# A nanobody against an antibiotic biosynthesis monooxygenase

A glutamine on one of the target's helices stands out in this site, offering a hydrogen-bonding amide beside a largely nonpolar patch. The target is an antibiotic biosynthesis monooxygenase from Alphaproteobacteria, and the binder is a nanobody. All structures and binding effects here were computed, and none was measured.

Target sequence: MRGITITYSFDGNEAEWQATIRTFIEAINADPEAAGKFTYQVAVADDGKSRVHWGRWDSAETLAHVQSQPYFQAFAPKVKQFAGETLTTTGHDITLKSSGW

Starting nanobody: EVQLVESGGGQVETGGSLRLSCQASGSTSNIILTAWFRQRPGKEREFVATIYSKTGSTTYGSSVKGRFTISRDNAKSTVYLQMNSLKPEDTAVYYCYAAEFLGGSWGQGTQVTVSS

Residues are numbered sequentially, without an antibody numbering scheme, and every mutation is in the binder. At the start, binder Y97 and the E100 backbone hydrogen-bonded to the glutamine, target Q67. Each candidate was made from the running best and compared with it.

## CDR3 and the area around target Q67

Candidate 1 combined F101A and G104Q, and predicted binding was stronger. Alanine kept the phenylalanine's contacts with target strand residues I4 and T89. Where glycine had only grazed target Q67, glutamine packed against it and hydrogen-bonded to its backbone, while binder A99 gained contact with target L63. Either mutation could have helped, and both entered the running best.

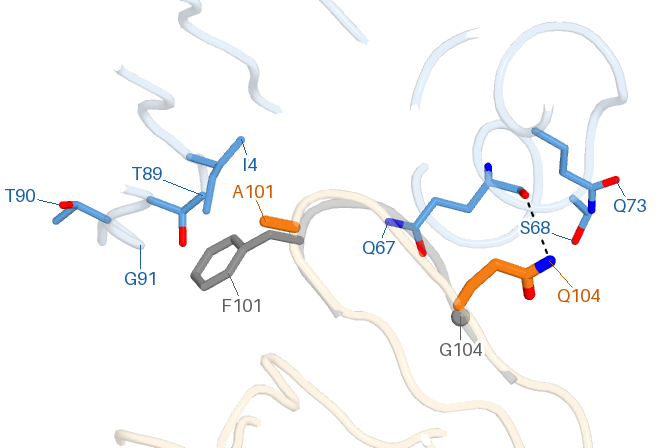
F101A and G104Q near target I4, Q67 and T89, with old side chains gray, new ones orange and target residues blue. Only one of the repeated predictions is pictured each time, with dashes for its possible hydrogen bonds; some don't hold up in repeat predictions, and the text doesn't count them.

Candidate 2, with S29Y, A101F, G103P and Q104G, gave a large predicted loss. The binder could not be placed reliably. The set undid both earlier mutations and put proline at 103, where glycine's backbone had hydrogen-bonded to target Q67. Position 29, in CDR1, had made no lasting contact.

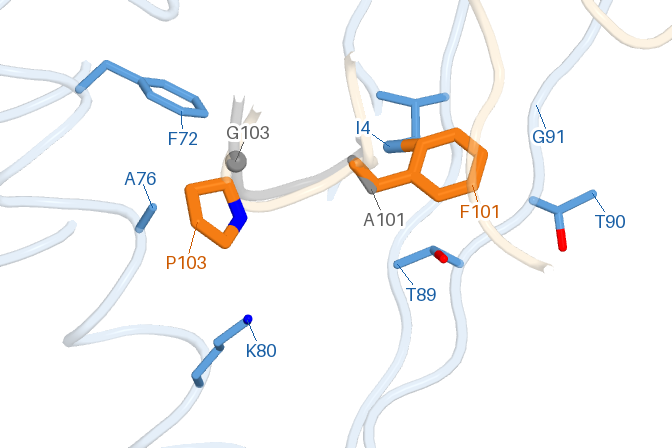
A101F and G103P with target I4, F72 and T89.

With L102I in candidate 3, computed binding went down sharply. Leucine had nestled among target I6, A76, V79, K80 and L87; isoleucine kept all but I6. The binder's G103 also lost its bond to target Q67, and its A99 and F37 lost contact with target L63 and E61, respectively. Branching closer to the backbone may have shortened the side chain's reach and shifted the loop.

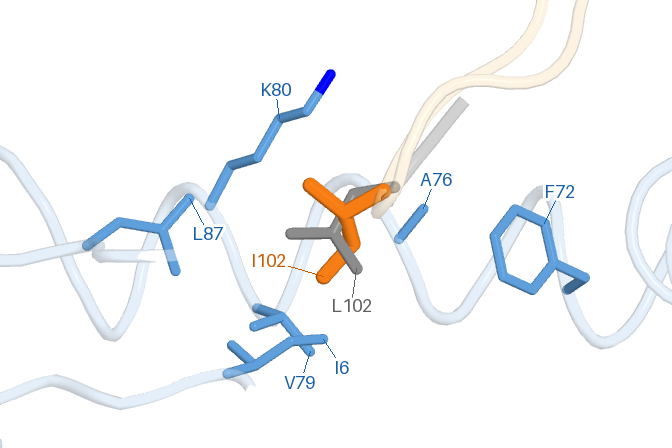
L102I among target I6, A76, V79, K80 and L87.

Candidate 4 carried Y52L, Y97F, L102F and G103P and was computed to be highly unfavorable. No dependable complex emerged. It removed binder Y97's hydrogen-bonding hydroxyl, enlarged the side chain facing target I6 and V79, and replaced the CDR2 tyrosine lying against target R2, so the cause could not be singled out.

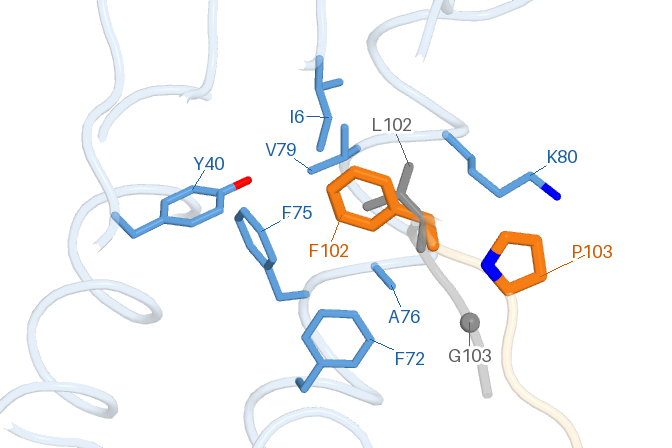
L102F and G103P near target I6, F72 and V79.

Predicted binding was weaker for candidate 5, T55S with A101F. In CDR2, position 55 traded a faint contact with target R2 for one with D93. Phenylalanine left target T89 and reached I4, I6, F38, Y40 and W57, its backbone bonding to Q67. This broader contact brought no benefit, perhaps because the ring fitted the rest of the loop poorly.

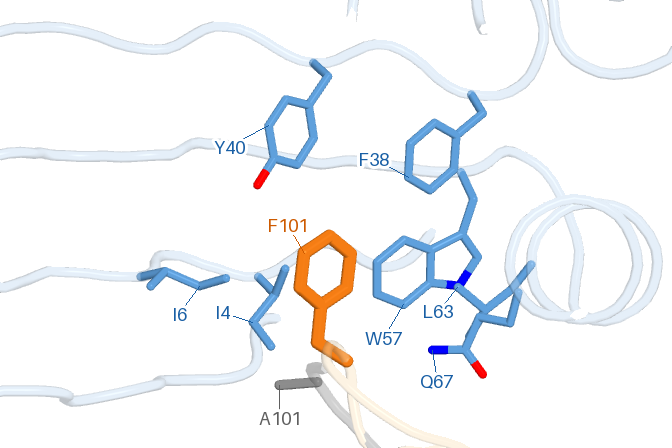
A101F among target I4, I6, F38, Y40 and W57.

A101N and G103S, in candidate 6, produced a steep predicted loss. The binding pose became uncertain. Asparagine brought a polar amide to where alanine had met target I4 and T89, plausibly a poor match, although the simultaneous change at 103 prevented firm attribution.

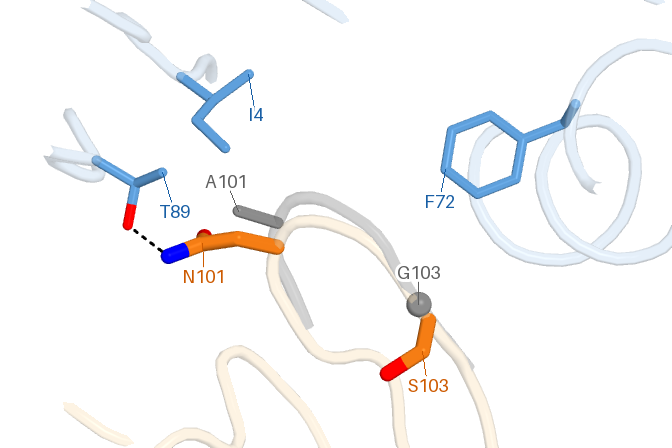
A101N and G103S with target I4, F72 and T89.

Candidate 7 introduced T55I, A101S, L102I and G103H, and computed binding fell far. Its placement was too doubtful to read contacts from. L102I had already been costly alone and may have been sufficient here.

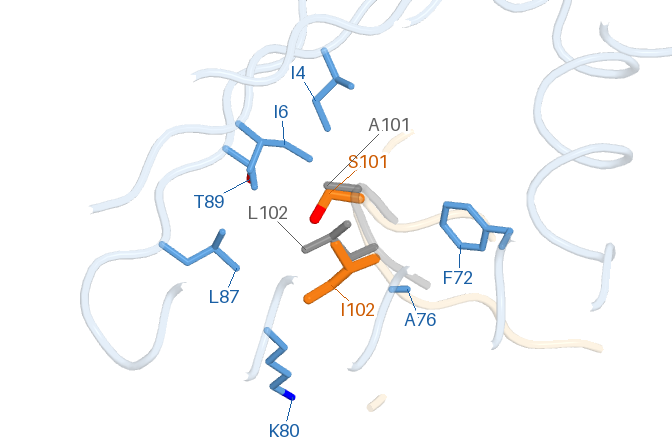
L102I and A101S near target I4, I6, L87 and T89.

## The three CDRs across the strands and helices

Candidate 8 paired Y52S with G103P, giving much weaker predicted binding. The model found no convincing arrangement. Serine removed the ring that had rested on target R2, while proline again altered the backbone that had bonded to target Q67.

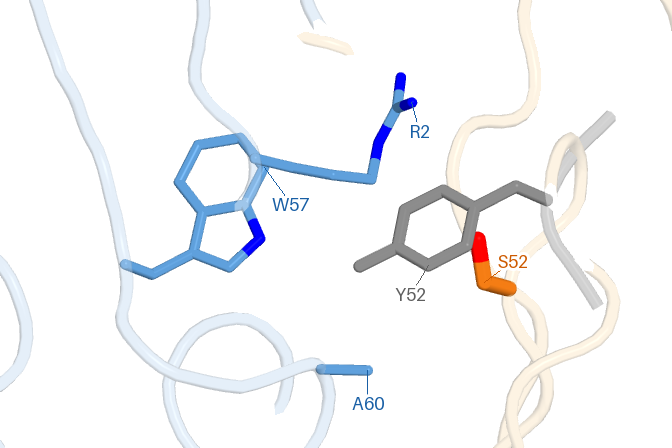
Y52S beside target R2, W57 and A60.

The combination of T55M, Y97S, L102A and G103T in candidate 9 was computed to be very unfavorable. It too lacked a trustworthy pose. Shortening binder 97 and 102 probably sacrificed both a bond to target Q67 and much of the nonpolar packing around target V79.

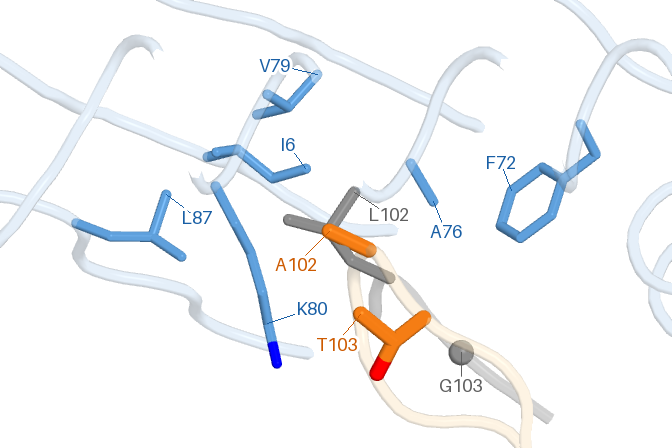
L102A and G103T near target I6, A76, V79 and L87.

N30S alone, candidate 10, gave a predicted gain. Neither asparagine nor serine at this CDR1 position touched the target consistently, so the contacts did not explain the result. It became the running best.

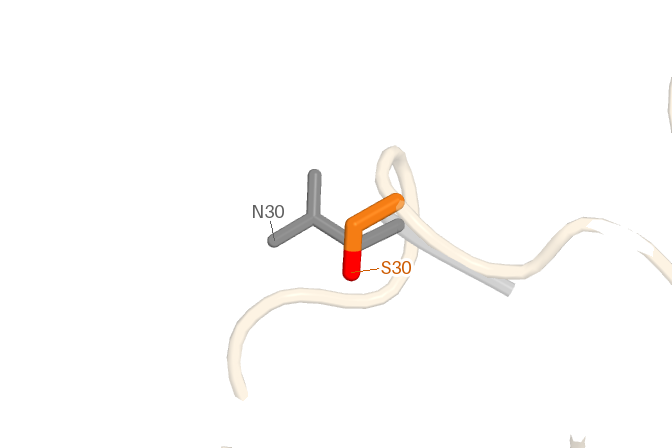
N30S, with no target residue near enough to show.

Computed binding went down with Y52F and Y97H in candidate 11. In the running best, binder Y52 hydrogen-bonded to target W57, and binder Y97 to target Q67. The replacements still packed against target R2 and A64, respectively, but both bonds vanished. Either absence could have mattered.

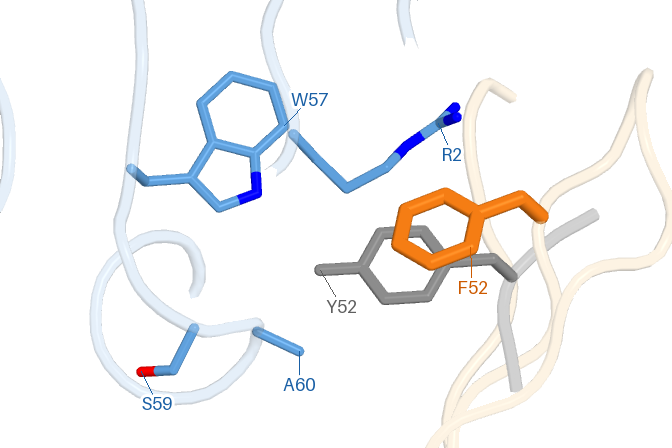
Y52F beside target R2 and W57.

Candidate 12, T55S with Q104N, left predicted binding about the same. Position 55 still only brushed target R2. The shorter asparagine kept glutamine's packing and bond to the target Q67 backbone but dropped a bond to target S68, which therefore seemed dispensable. Neither mutation was kept.

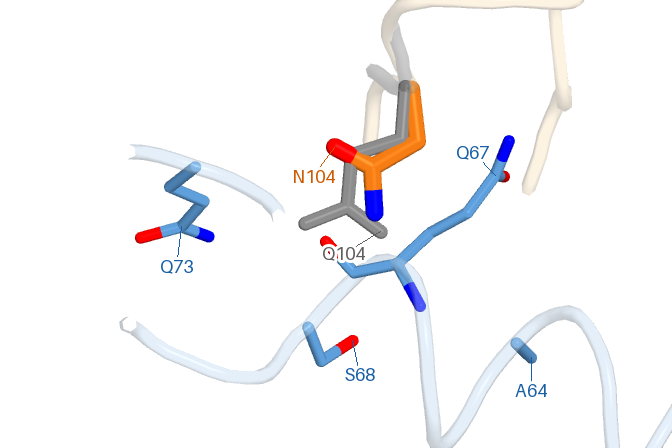
Q104N next to target Q67 and S68.

T55S by itself, in candidate 13, was computed to be roughly neutral and was not retained. Serine skimmed target R2 as threonine had, and binder A101 picked up contact with target I6. This pointed to A101F as the likelier liability in candidate 5.

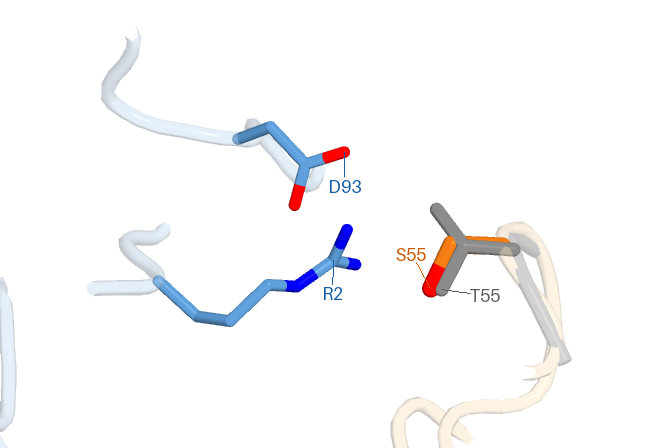
T55S near target R2 and D93.

## The CDR3 backbone and the CDR2 edge

Candidate 14 carried only G103P and showed a large predicted loss. No reliable pose remained. Proline lacks a backbone NH and restricts the chain's shape, either of which could disrupt the bond to target Q67. This mutation might alone account for candidates 2, 4 and 8.

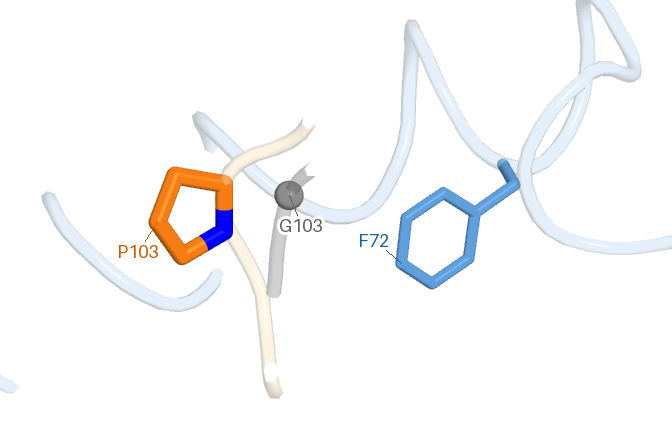
G103P beside target F72.

For candidate 15, Y52H with G103I, predicted binding was far weaker. Histidine still packed on target R2 and hydrogen-bonded to it instead of W57. Isoleucine lost the backbone bond to target Q67, merely grazing Q67, F72 and K80, and binder L102's backbone bond to target K80 disappeared. A bulky, branched residue at 103 may have distorted the loop, though it was not tested alone.

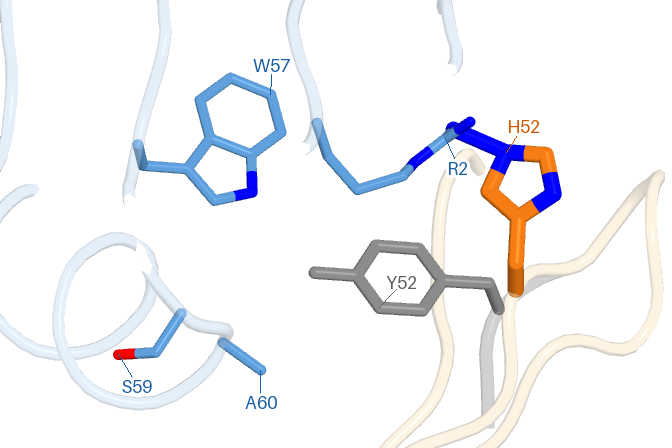
Y52H with target R2 and W57.

G103S, candidate 16, made little difference to computed binding, and the running best stayed. Serine preserved the backbone bond to target Q67, suggesting room for a small side chain and implicating A101N in candidate 6.

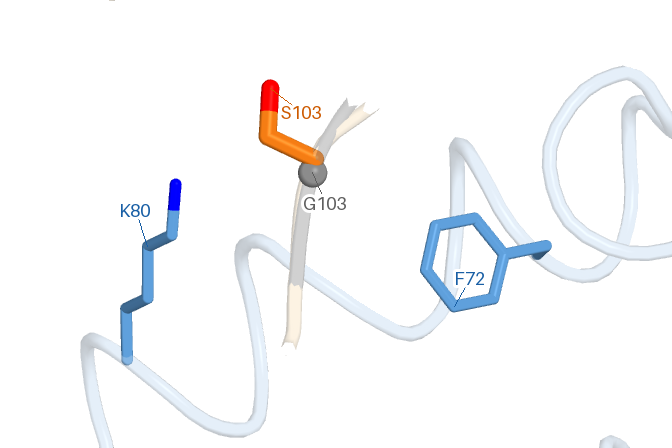
G103S near target F72 and K80.

Candidate 17 combined Y52A, K54G, T55S and G103S, and computed binding went up. Alanine still touched target R2 but lost the bond to W57. Glycine gave up lysine's glancing contact with target R2, and binder S55 hydrogen-bonded to target D93. Binder S103 kept its bond to target Q67, while binder L102 lost its bond to target K80.

In CDR1, binder I32 and L33 now packed against target W57, and the I32 backbone bonded to target R2. Trimming CDR2 may have let CDR1 settle closer, but no single mutation could be credited. All four were kept.

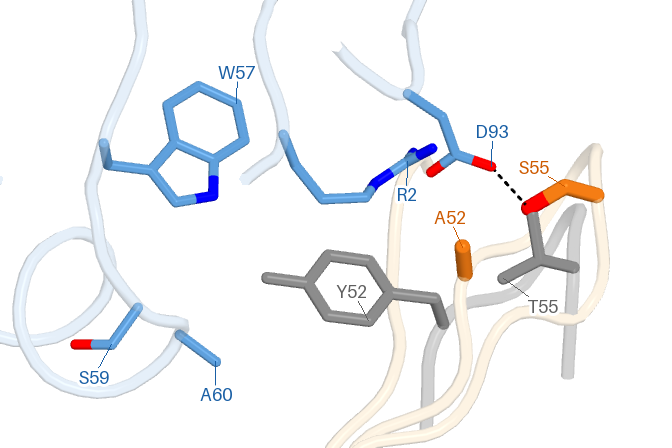
Y52A and T55S with target R2, W57 and D93.

## The complete interface

Candidate 17 was the best overall, with a confidently modelled interface and much stronger predicted binding than the start. It carried N30S, Y52A, K54G, T55S, F101A, G103S and G104Q.

Final nanobody: EVQLVESGGGQVETGGSLRLSCQASGSTSSIILTAWFRQRPGKEREFVATIASGSGSTTYGSSVKGRFTISRDNAKSTVYLQMNSLKPEDTAVYYCYAAEALSQSWGQGTQVTVSS

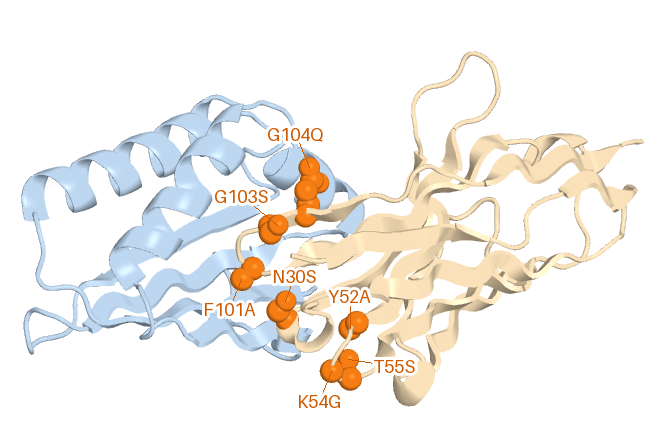
The final complex, target pale blue and binder pale orange, with side chains that differ from the start as orange spheres.

The predictions favor surrounding target Q67 with hydrogen bonds, from binder Y97, the backbones of 100 and 103, and an amide side chain at 104, either glutamine or asparagine. They favor leucine at binder 102 for the patch formed by target I6, A76, V79, K80 and L87, with a small, nonpolar alanine at 101 against target I4 and T89. Position 103 appears to suit glycine or serine.

On the strands, the favored arrangement has small CDR2 residues, with binder S55 and S57 bonding to target D93 and binder I32 and L33 covering target W57. Binder F37, F47 and T50 supply packing along target A60, E61 and A64.

The predictions argue most clearly against proline at binder 103 and isoleucine at 102. Bulky residues at 103, and phenylalanine or polar residues at 101, also look best avoided, though that evidence came from combined mutations.